Designing a minibinder against a DUF2267 domain-containing protein

The target was a DUF2267 domain-containing protein from Burkholderiales, and the sequence used may represent one domain of it.

Target sequence: MRNFVQQGQRELGADFDVPSGRGFIALLEAFRATGGTAPSAIVGRLLEEHQVGNAVSLAKLIHTGQAFGFEWRDSLWIPMFQFDANDLALKVSAQSVRAELPSLWSGWNVAIWFAAPNVRLDGRSPADRLDRDLEAVVQAAQALESVDEFSVPLARRAHEVAAHV

Starting binder, 81 residues: MLTLEEKKDKIFDIIIDYLEYIFDENEESGEELAMIVIKAYLKLVATGSVEEAIEYLEKNRDFIESEEQAEFFEEVIEVLQ

Predicted complex (target, then binder):
């Protein structure tokens, strides 16, 4: 599974759009280098412990679309790259990129896009490049929102982003 | 002796290998133990405490139901020690 990114590109067709055990493993592996992934219950507790009493709950952040997670086996899993390592504040950069992605995408689709290699990012994933080159990551997300992609199935758009890197 | 970072890395690899095994073999019974080990791993990451991770694992030994599960569990314990 160390070749997740390459296998993920080839498996992004029909099978990767649907949650699967191999997809779950691939997402865990892909986010390892950018802070890992944790169940929402743990993340929610961490946020409560690190933020003052007026902190916005994780549930609110997910509901409003400011943060995302992907569901696996009745648990919501949160990629931690979205949060600053020091104060656990939701990164403005992560929000900015998330806002450019299609609003109808599931957390799985969002996770796949952030995890997959992207040709606009020199074959690096959006999650990997977020802190290094926000403008490039935003532009990669905006390329998905072009008018010529509005009639393309979600799986095909995610595949085109990953495959064209 | 492994450093804390080396312990985290090895335990993650063990978890990934085990998840691949149970999904390839369609062994859904191992998922509950895998989640327990993942939680211990996350506790190690969050606190840096080997002792707390071991303590969490030990209080959940009753979830071990097979020889393969025991081997997975003990491999993780061995890395922590």
């Amino acid at each position: 599974m160390r070749n997740f990114v390459q296998q993920g590109q080839r498996e992004l067709g029909a099978d990767f759009d649907v949650p699967s055990g191999r997809g779950f493993i691939a997402l865990l592996e892909a986010f390892r280098a950018t802070g890992g992934t944790a169940p929402s219950a743990i993340v929610g507790r961490l946020l409560e412990e690190h933020q003052v009493g007026n902190a916005v709950s994780l549930a609110k952040l997910i509901h409003t679309g400011q943060a995302f997670g992907f569901e696996w086996r009745d648990s919501l899993w949160i990629p931690m790259f979205q949060f600053d390592a020091n104060d656990l504040a939701l990164k403005v950069s992560a929000q900015s990129v998330r806002a450019e992605l299609p609003s109808l995408w599931s957390g799985w689709n969002v996770a796949i896009w952030f995890a997959a290699p992207n040709v606009r990012l020199d074959g690096r994933s959006p999650a990997d490049r977020l802190d290094r080159d926000l403008e490039a990551v935003v532009q990669a997300a905006q390329a998905l929102e072009s008018v010529d992609e509005f009639s393309v199935p979600l799986a095909r758009r995610a595949h085109e982003v990953a495959a064209h890197v | 002796m492994l450093t804390l970072e080396e312990k985290k890395d090895k335990i993650f690899d063990i978890i990934i290998d085990y998840l691949e095994y149970i999904f390839d073999e369609n062994e859904e019974s191992g998922e509950e133990l895998a989640m327990i080990v993942i939680k211990a791993y996350l506790k190690l990451v969050a606190t840096g405490s080997v002792e707390e991770a071991i303590e969490y694992l030990e209080k959940n030994r009753d979830f071990i139901e097979s020889e393969e599960q025991a081997e997975f569990f003990e491999e993780v314990i061995e890395v922590l020690q």

The site on the target combined helical residues (G21, R22, F24, I25, L28, E29, R32 and I42), strand residues (T37, A38, P39, W72 and W77) and the loop residue R73. The binder faced it with its first and second helices. Nothing here was measured: the structures were computed, and every effect on binding was judged from how a structure prediction model rated the interface. Each step made one edit to the current lead, which at first was the starting binder.

Step 1. A34->F, in the binder's second helix, was predicted to be very harmful. A34 had made no steady contact with the target, and with phenylalanine there the model could not place the binder confidently. A small residue without contacts may still have no room to grow, which was possibly the case here.

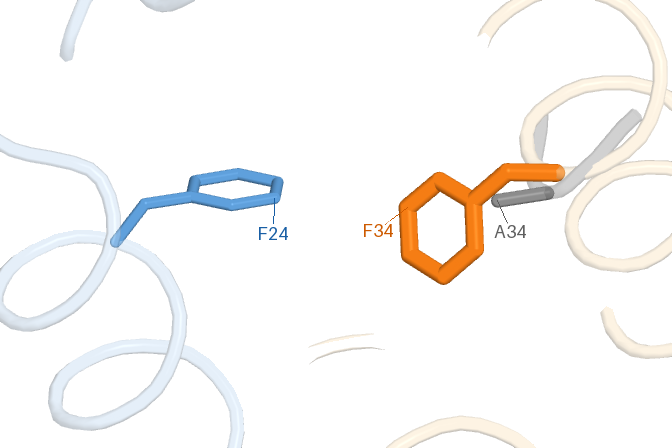
A34->F laid onto the earlier pose near target F24, with the old side chain in gray, the new one in orange and target residues in blue. Dashes in these pictures mark polar contacts in a single prediction; a bond that most other predictions lack is treated as absent in the text.

Step 2. L19->W, in the first helix, scored far below the current lead. Leucine had rested against target I25, whereas the tryptophan variant had no reliable predicted pose. Both side chains are hydrophobic, so the size and rigidity of the indole ring were the likelier problem.

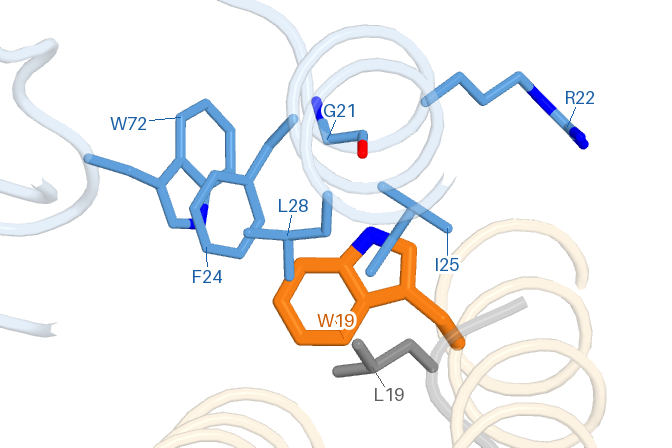
L19->W among target G21, F24, I25 and L28.

Step 3. F23->V, also in the first helix, came out ahead in the prediction and became the current lead. Phenylalanine had touched target G21, I25 and W72, and valine kept G21 and I25 while giving up W72. A compact side chain may have sat more comfortably against the target helix, although the contacts alone did not explain the gain.

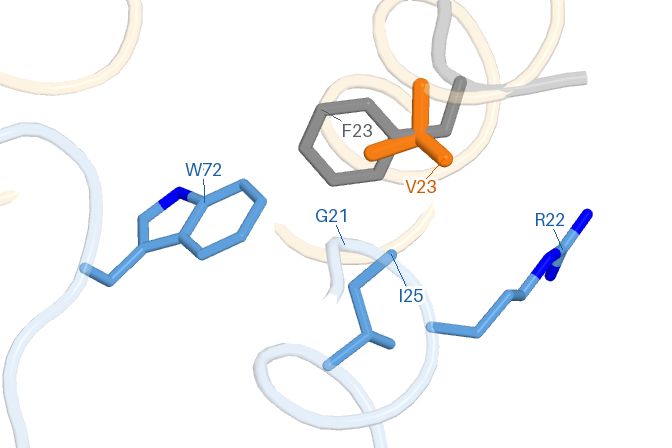
F23->V with target G21, R22, I25 and W72.

Step 4. M35->H, in the second helix, brought a large predicted loss. Methionine had lain against target W77, and histidine left the binding arrangement uncertain. A polar ring was probably a poor substitute for a nonpolar chain on this aromatic surface.

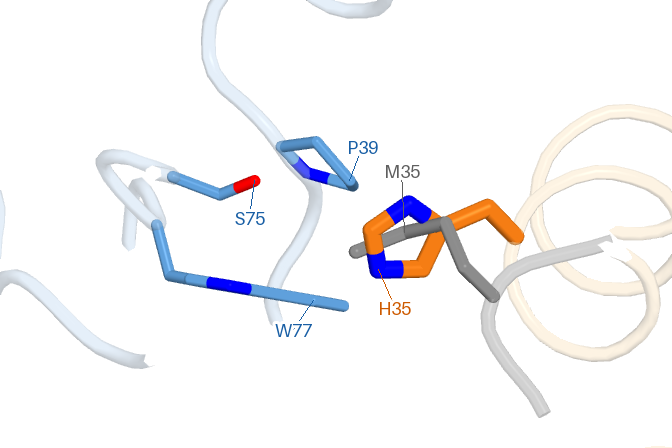
M35->H near target P39, S75 and W77.

Step 5. I38->L, one turn further along, scored below the current lead. Both residues touched target W77, so the contacts offered no explanation. Isoleucine branches closer to the backbone than leucine, and that shape may have fitted better.

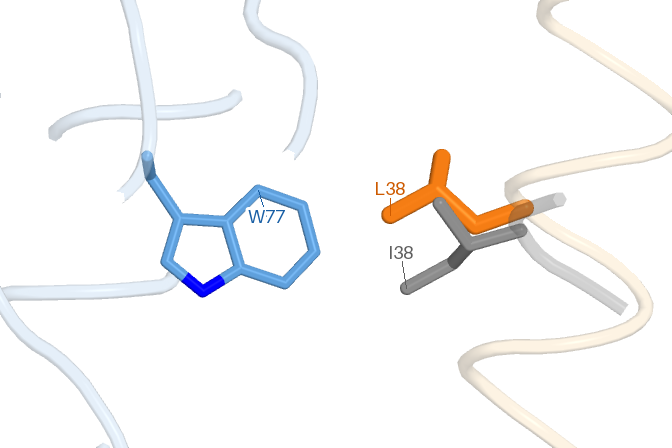
I38->L beside target W77.

Step 6. K39->M, in the second helix, was predicted to be helpful and was carried forward. Like lysine, methionine lay against target I42, and binder L42 now also reached target P39. The edit kept a long, flexible chain but removed its charge, which plausibly suited this nonpolar patch.

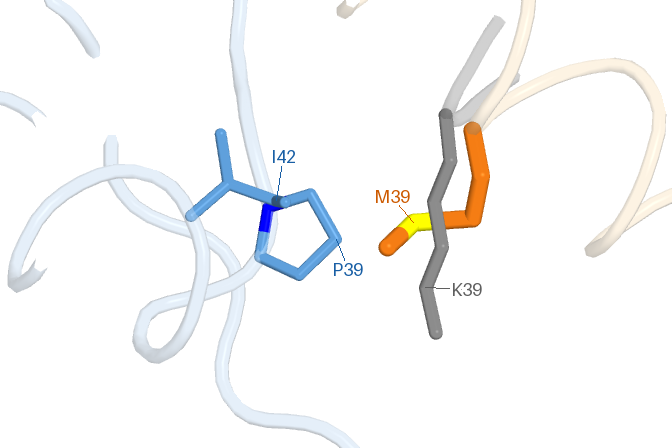
K39->M with target P39 and I42.

Step 7. F12->H, in the first helix, came out far behind in the prediction. Phenylalanine had covered target L28 and R32, but histidine held only R32. Binder I16 also lost touch with target L28 and E29, although binder M39 picked up target P39. The smaller, more polar ring apparently could not sustain the hydrophobic packing around L28.

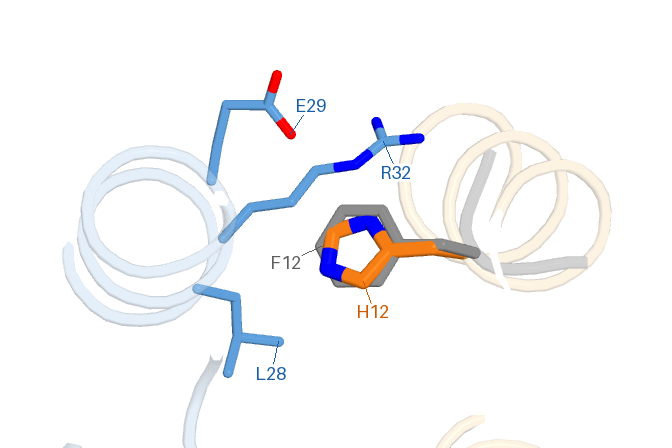
F12->H with target L28, E29 and R32.

Step 8. K43->R, in the second helix, was predicted to be harmless but no improvement, and the current lead stayed. Neither side chain made steady contact with the target, so exchanging one positive residue for another had little to alter.

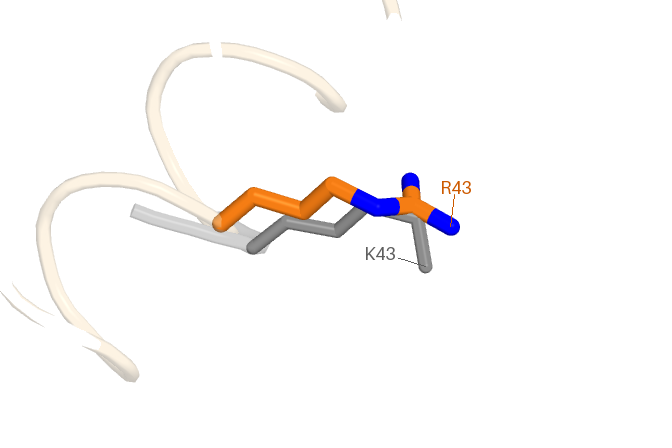
K43->R, with no target residue close enough to be drawn.

Step 9. E31->R, in the second helix, was a large predicted loss. Glutamate had lain against target R73 and formed a salt bridge with it. With arginine, the model found no convincing way to dock the binder. Placing a positive charge beside the positive R73 probably caused repulsion.

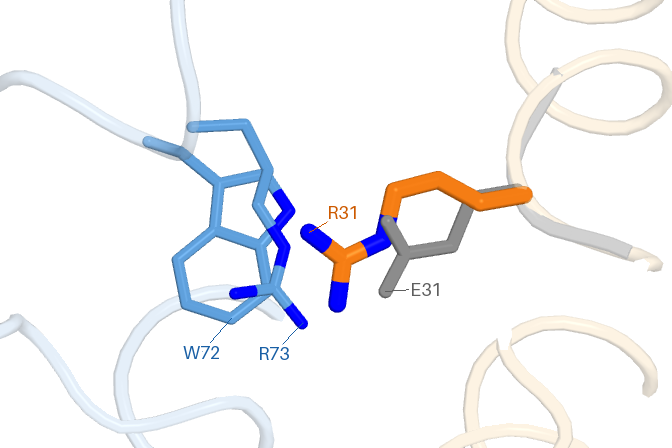
E31->R laid onto the earlier pose, near target W72 and R73.

Step 10. D13->F, in the first helix, scored about level with the current lead and was not kept. Aspartate's salt bridge to target R32 gave way to a glancing contact with target E29 and R32. Binder D9 lost its backbone hydrogen bond to R32 and binder F12 lost target L28, while binder M35 gained target P39. The salt bridge from position 13 therefore seemed dispensable.

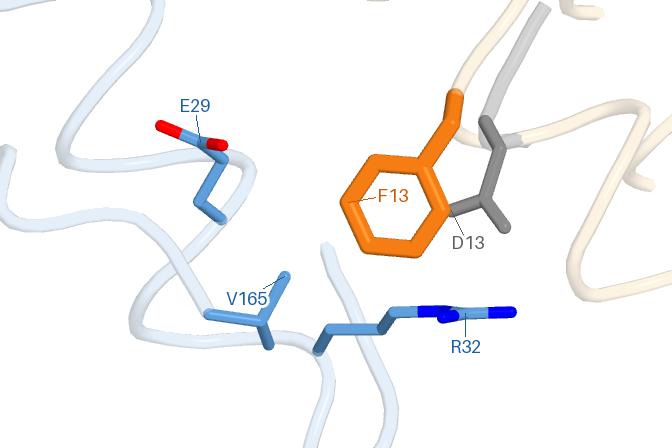
D13->F with target E29, R32 and V165.

Step 11. F12->W made little predicted difference, leaving the current lead in place. Tryptophan kept target L28 and R32 and added E29. Binder Y41 gained a hydrogen bond to R32, and binder E28 and M35 reached target R73 and P39, respectively. Against that, binder D9 lost its hydrogen bond to R32, D13 its salt bridge, and I16 its contact with target L28. Read alongside histidine, this suggested that position 12 needed a largely nonpolar ring able to reach L28.

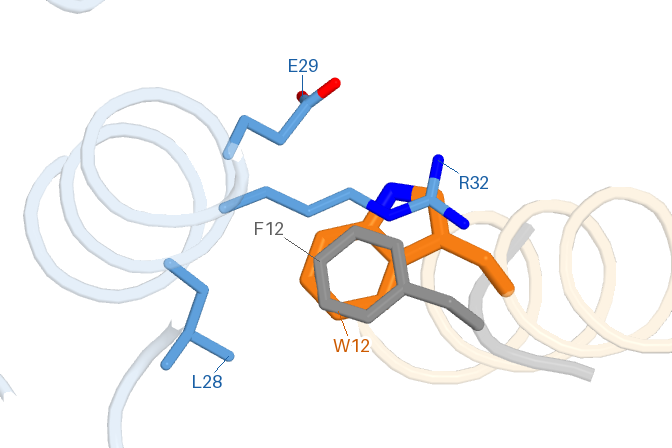
F12->W with target L28, E29 and R32.

Step 12. D24->Y, in the first helix, was predicted to be strongly harmful. Aspartate had formed a salt bridge with target R22, whereas tyrosine lay against target V5, outside the original site. That new partner suggested that the bulky, uncharged ring had shifted the predicted pose, a bigger disturbance than the loss of one charge pair.

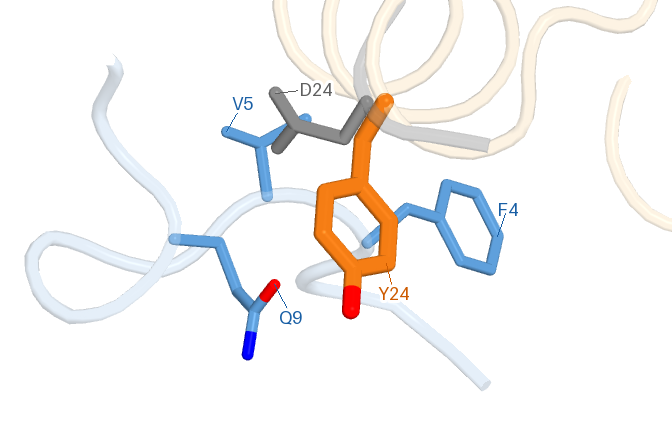
D24->Y near target F4, V5 and Q9, with the old binder laid onto the new pose.

Step 13. E31->W scored far above the current lead and replaced it. Glutamate had engaged only target R73. Tryptophan gave up the salt bridge but stayed against R73 and spread onto target G21, F24 and W72, while binder L19 and M35 both gained target F24. The broad indole probably filled an aromatic hollow that glutamate had left unused. Aromatic rings can also lie favorably against arginine, so a charged neighbor need not call for an opposite charge.

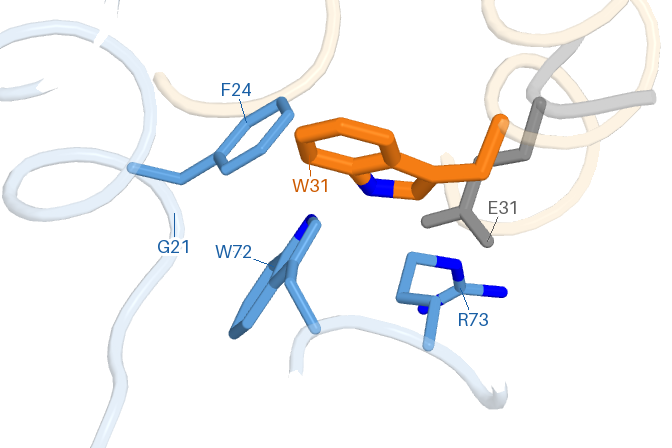
E31->W among target G21, F24, W72 and R73.

Step 14. W31->F fell far behind the new current lead in the prediction, so tryptophan stayed. Phenylalanine retained target R73 but lost G21, F24 and W72, and binder M35 lost target F24 as well. Being aromatic was evidently not enough, and the reach of the double ring seemed to matter.

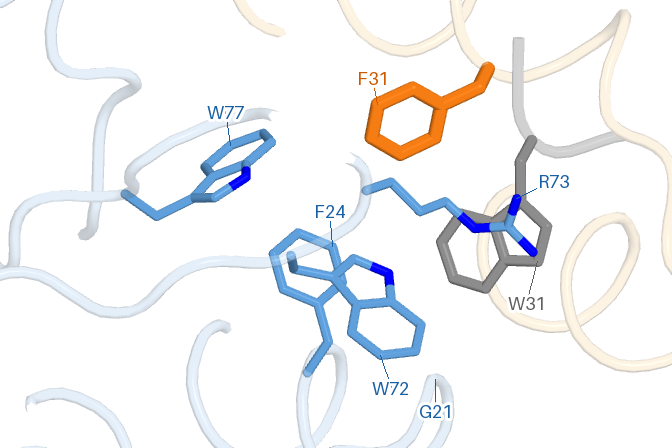
W31->F with target G21, F24, W72, R73 and W77.

Step 15. D13->E was predicted to be neutral and was not adopted. Despite having the same charge, glutamate lost the salt bridge to target R32 and made no steady contact. Binder Y41 gained a hydrogen bond to R32 as binder D9 lost its own, and binder I16 left target L28. As in step 10, the interface appeared to manage without position 13's charge pair.

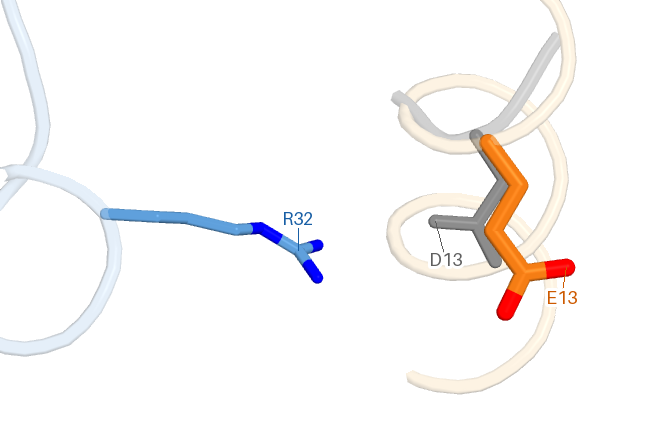
D13->E near target R32.

Step 16. D9->E, in the first helix, gave neither a predicted gain nor a loss, and aspartate remained. The backbone hydrogen bond with target R32 survived, but the salt bridge did not, and binder F12 lost target E29. This second charge pair with R32 also seemed to contribute little on its own.

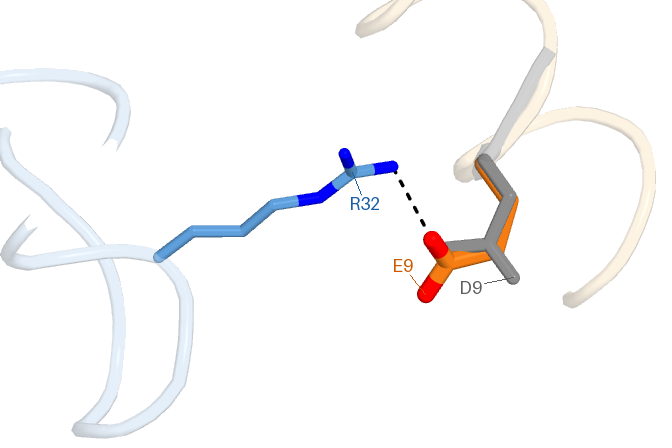
D9->E near target R32.

Step 17. D24->E was predicted to be harmless, without displacing the current lead. The salt bridge to target R22 dwindled to a faint contact, and binder F12 again lost target E29. Since the bridge could go at no evident cost, tyrosine's result in step 12 more likely reflected its bulk or missing charge than that particular bond.

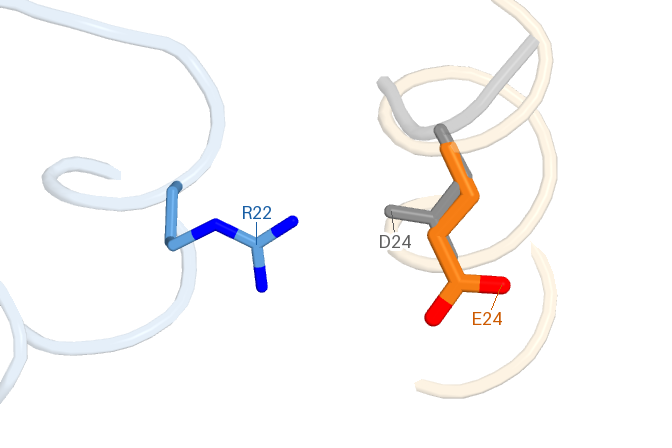
D24->E near target R22.

Step 18. M35->L scored about the same as the current lead and was not kept. Methionine had touched target F24 and W77, while leucine touched only W77. Together with the histidine result, this suggested that nonpolar character mattered more here than exact shape.

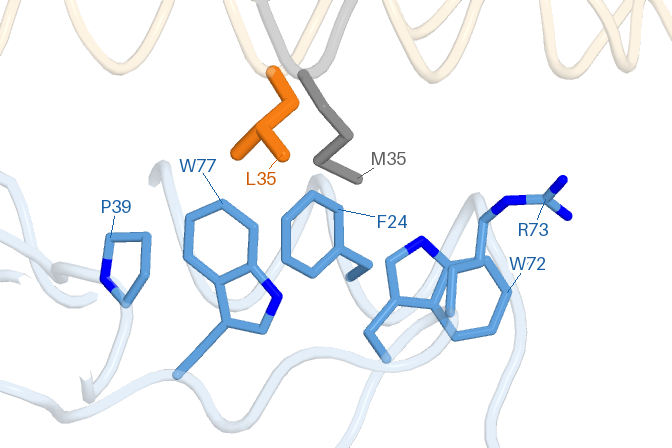
M35->L with target F24, P39, W72, R73 and W77.

The best design overall carried F23->V, K39->M and E31->W. It scored far above the starting binder, with a confidently predicted interface.

Final sequence: MLTLEEKKDKIFDIIIDYLEYIVDENEESGWELAMIVIMAYLKLVATGSVEEAIEYLEKNRDFIESEEQAEFFEEVIEVLQ

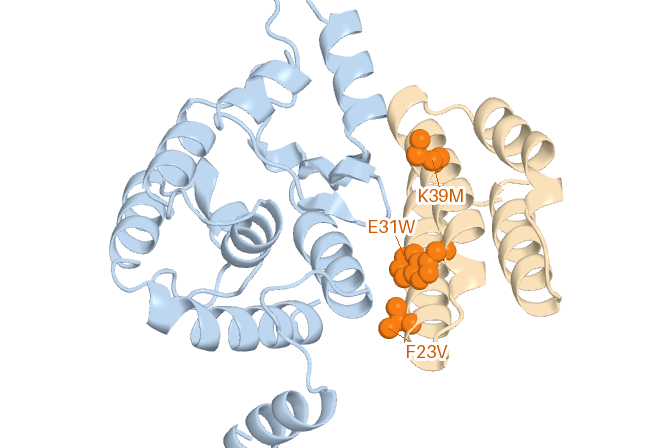
The whole final complex, with the target in pale blue, the binder in pale orange and the side chains that differ from the start as orange spheres.

For this target, the predictions favored a hydrophobic core with closely fitted side chains. Binder position 31 did best with tryptophan, spanning target G21, F24, W72 and R73. Along the first helix, the preferred residues were phenylalanine or tryptophan at 12 over target L28, leucine at 19 against target F24 and I25, and a compact valine at 23. Binder I16 joined this strip but was never varied. Along the second helix, the predictions favored methionine or leucine at 35 and isoleucine at 38 against target W77, with methionine at 39 and the unvaried binder L42 against target I42.

The charged rim was more forgiving. The salt bridges from binder positions 9, 13 and 24 could each be lost with little predicted effect, though 24 was best kept acidic. The predictions disfavored bulky rings at 19, 24 and 34, histidine at 12 and 35, leucine at 38, and either arginine or the smaller phenylalanine ring at 31.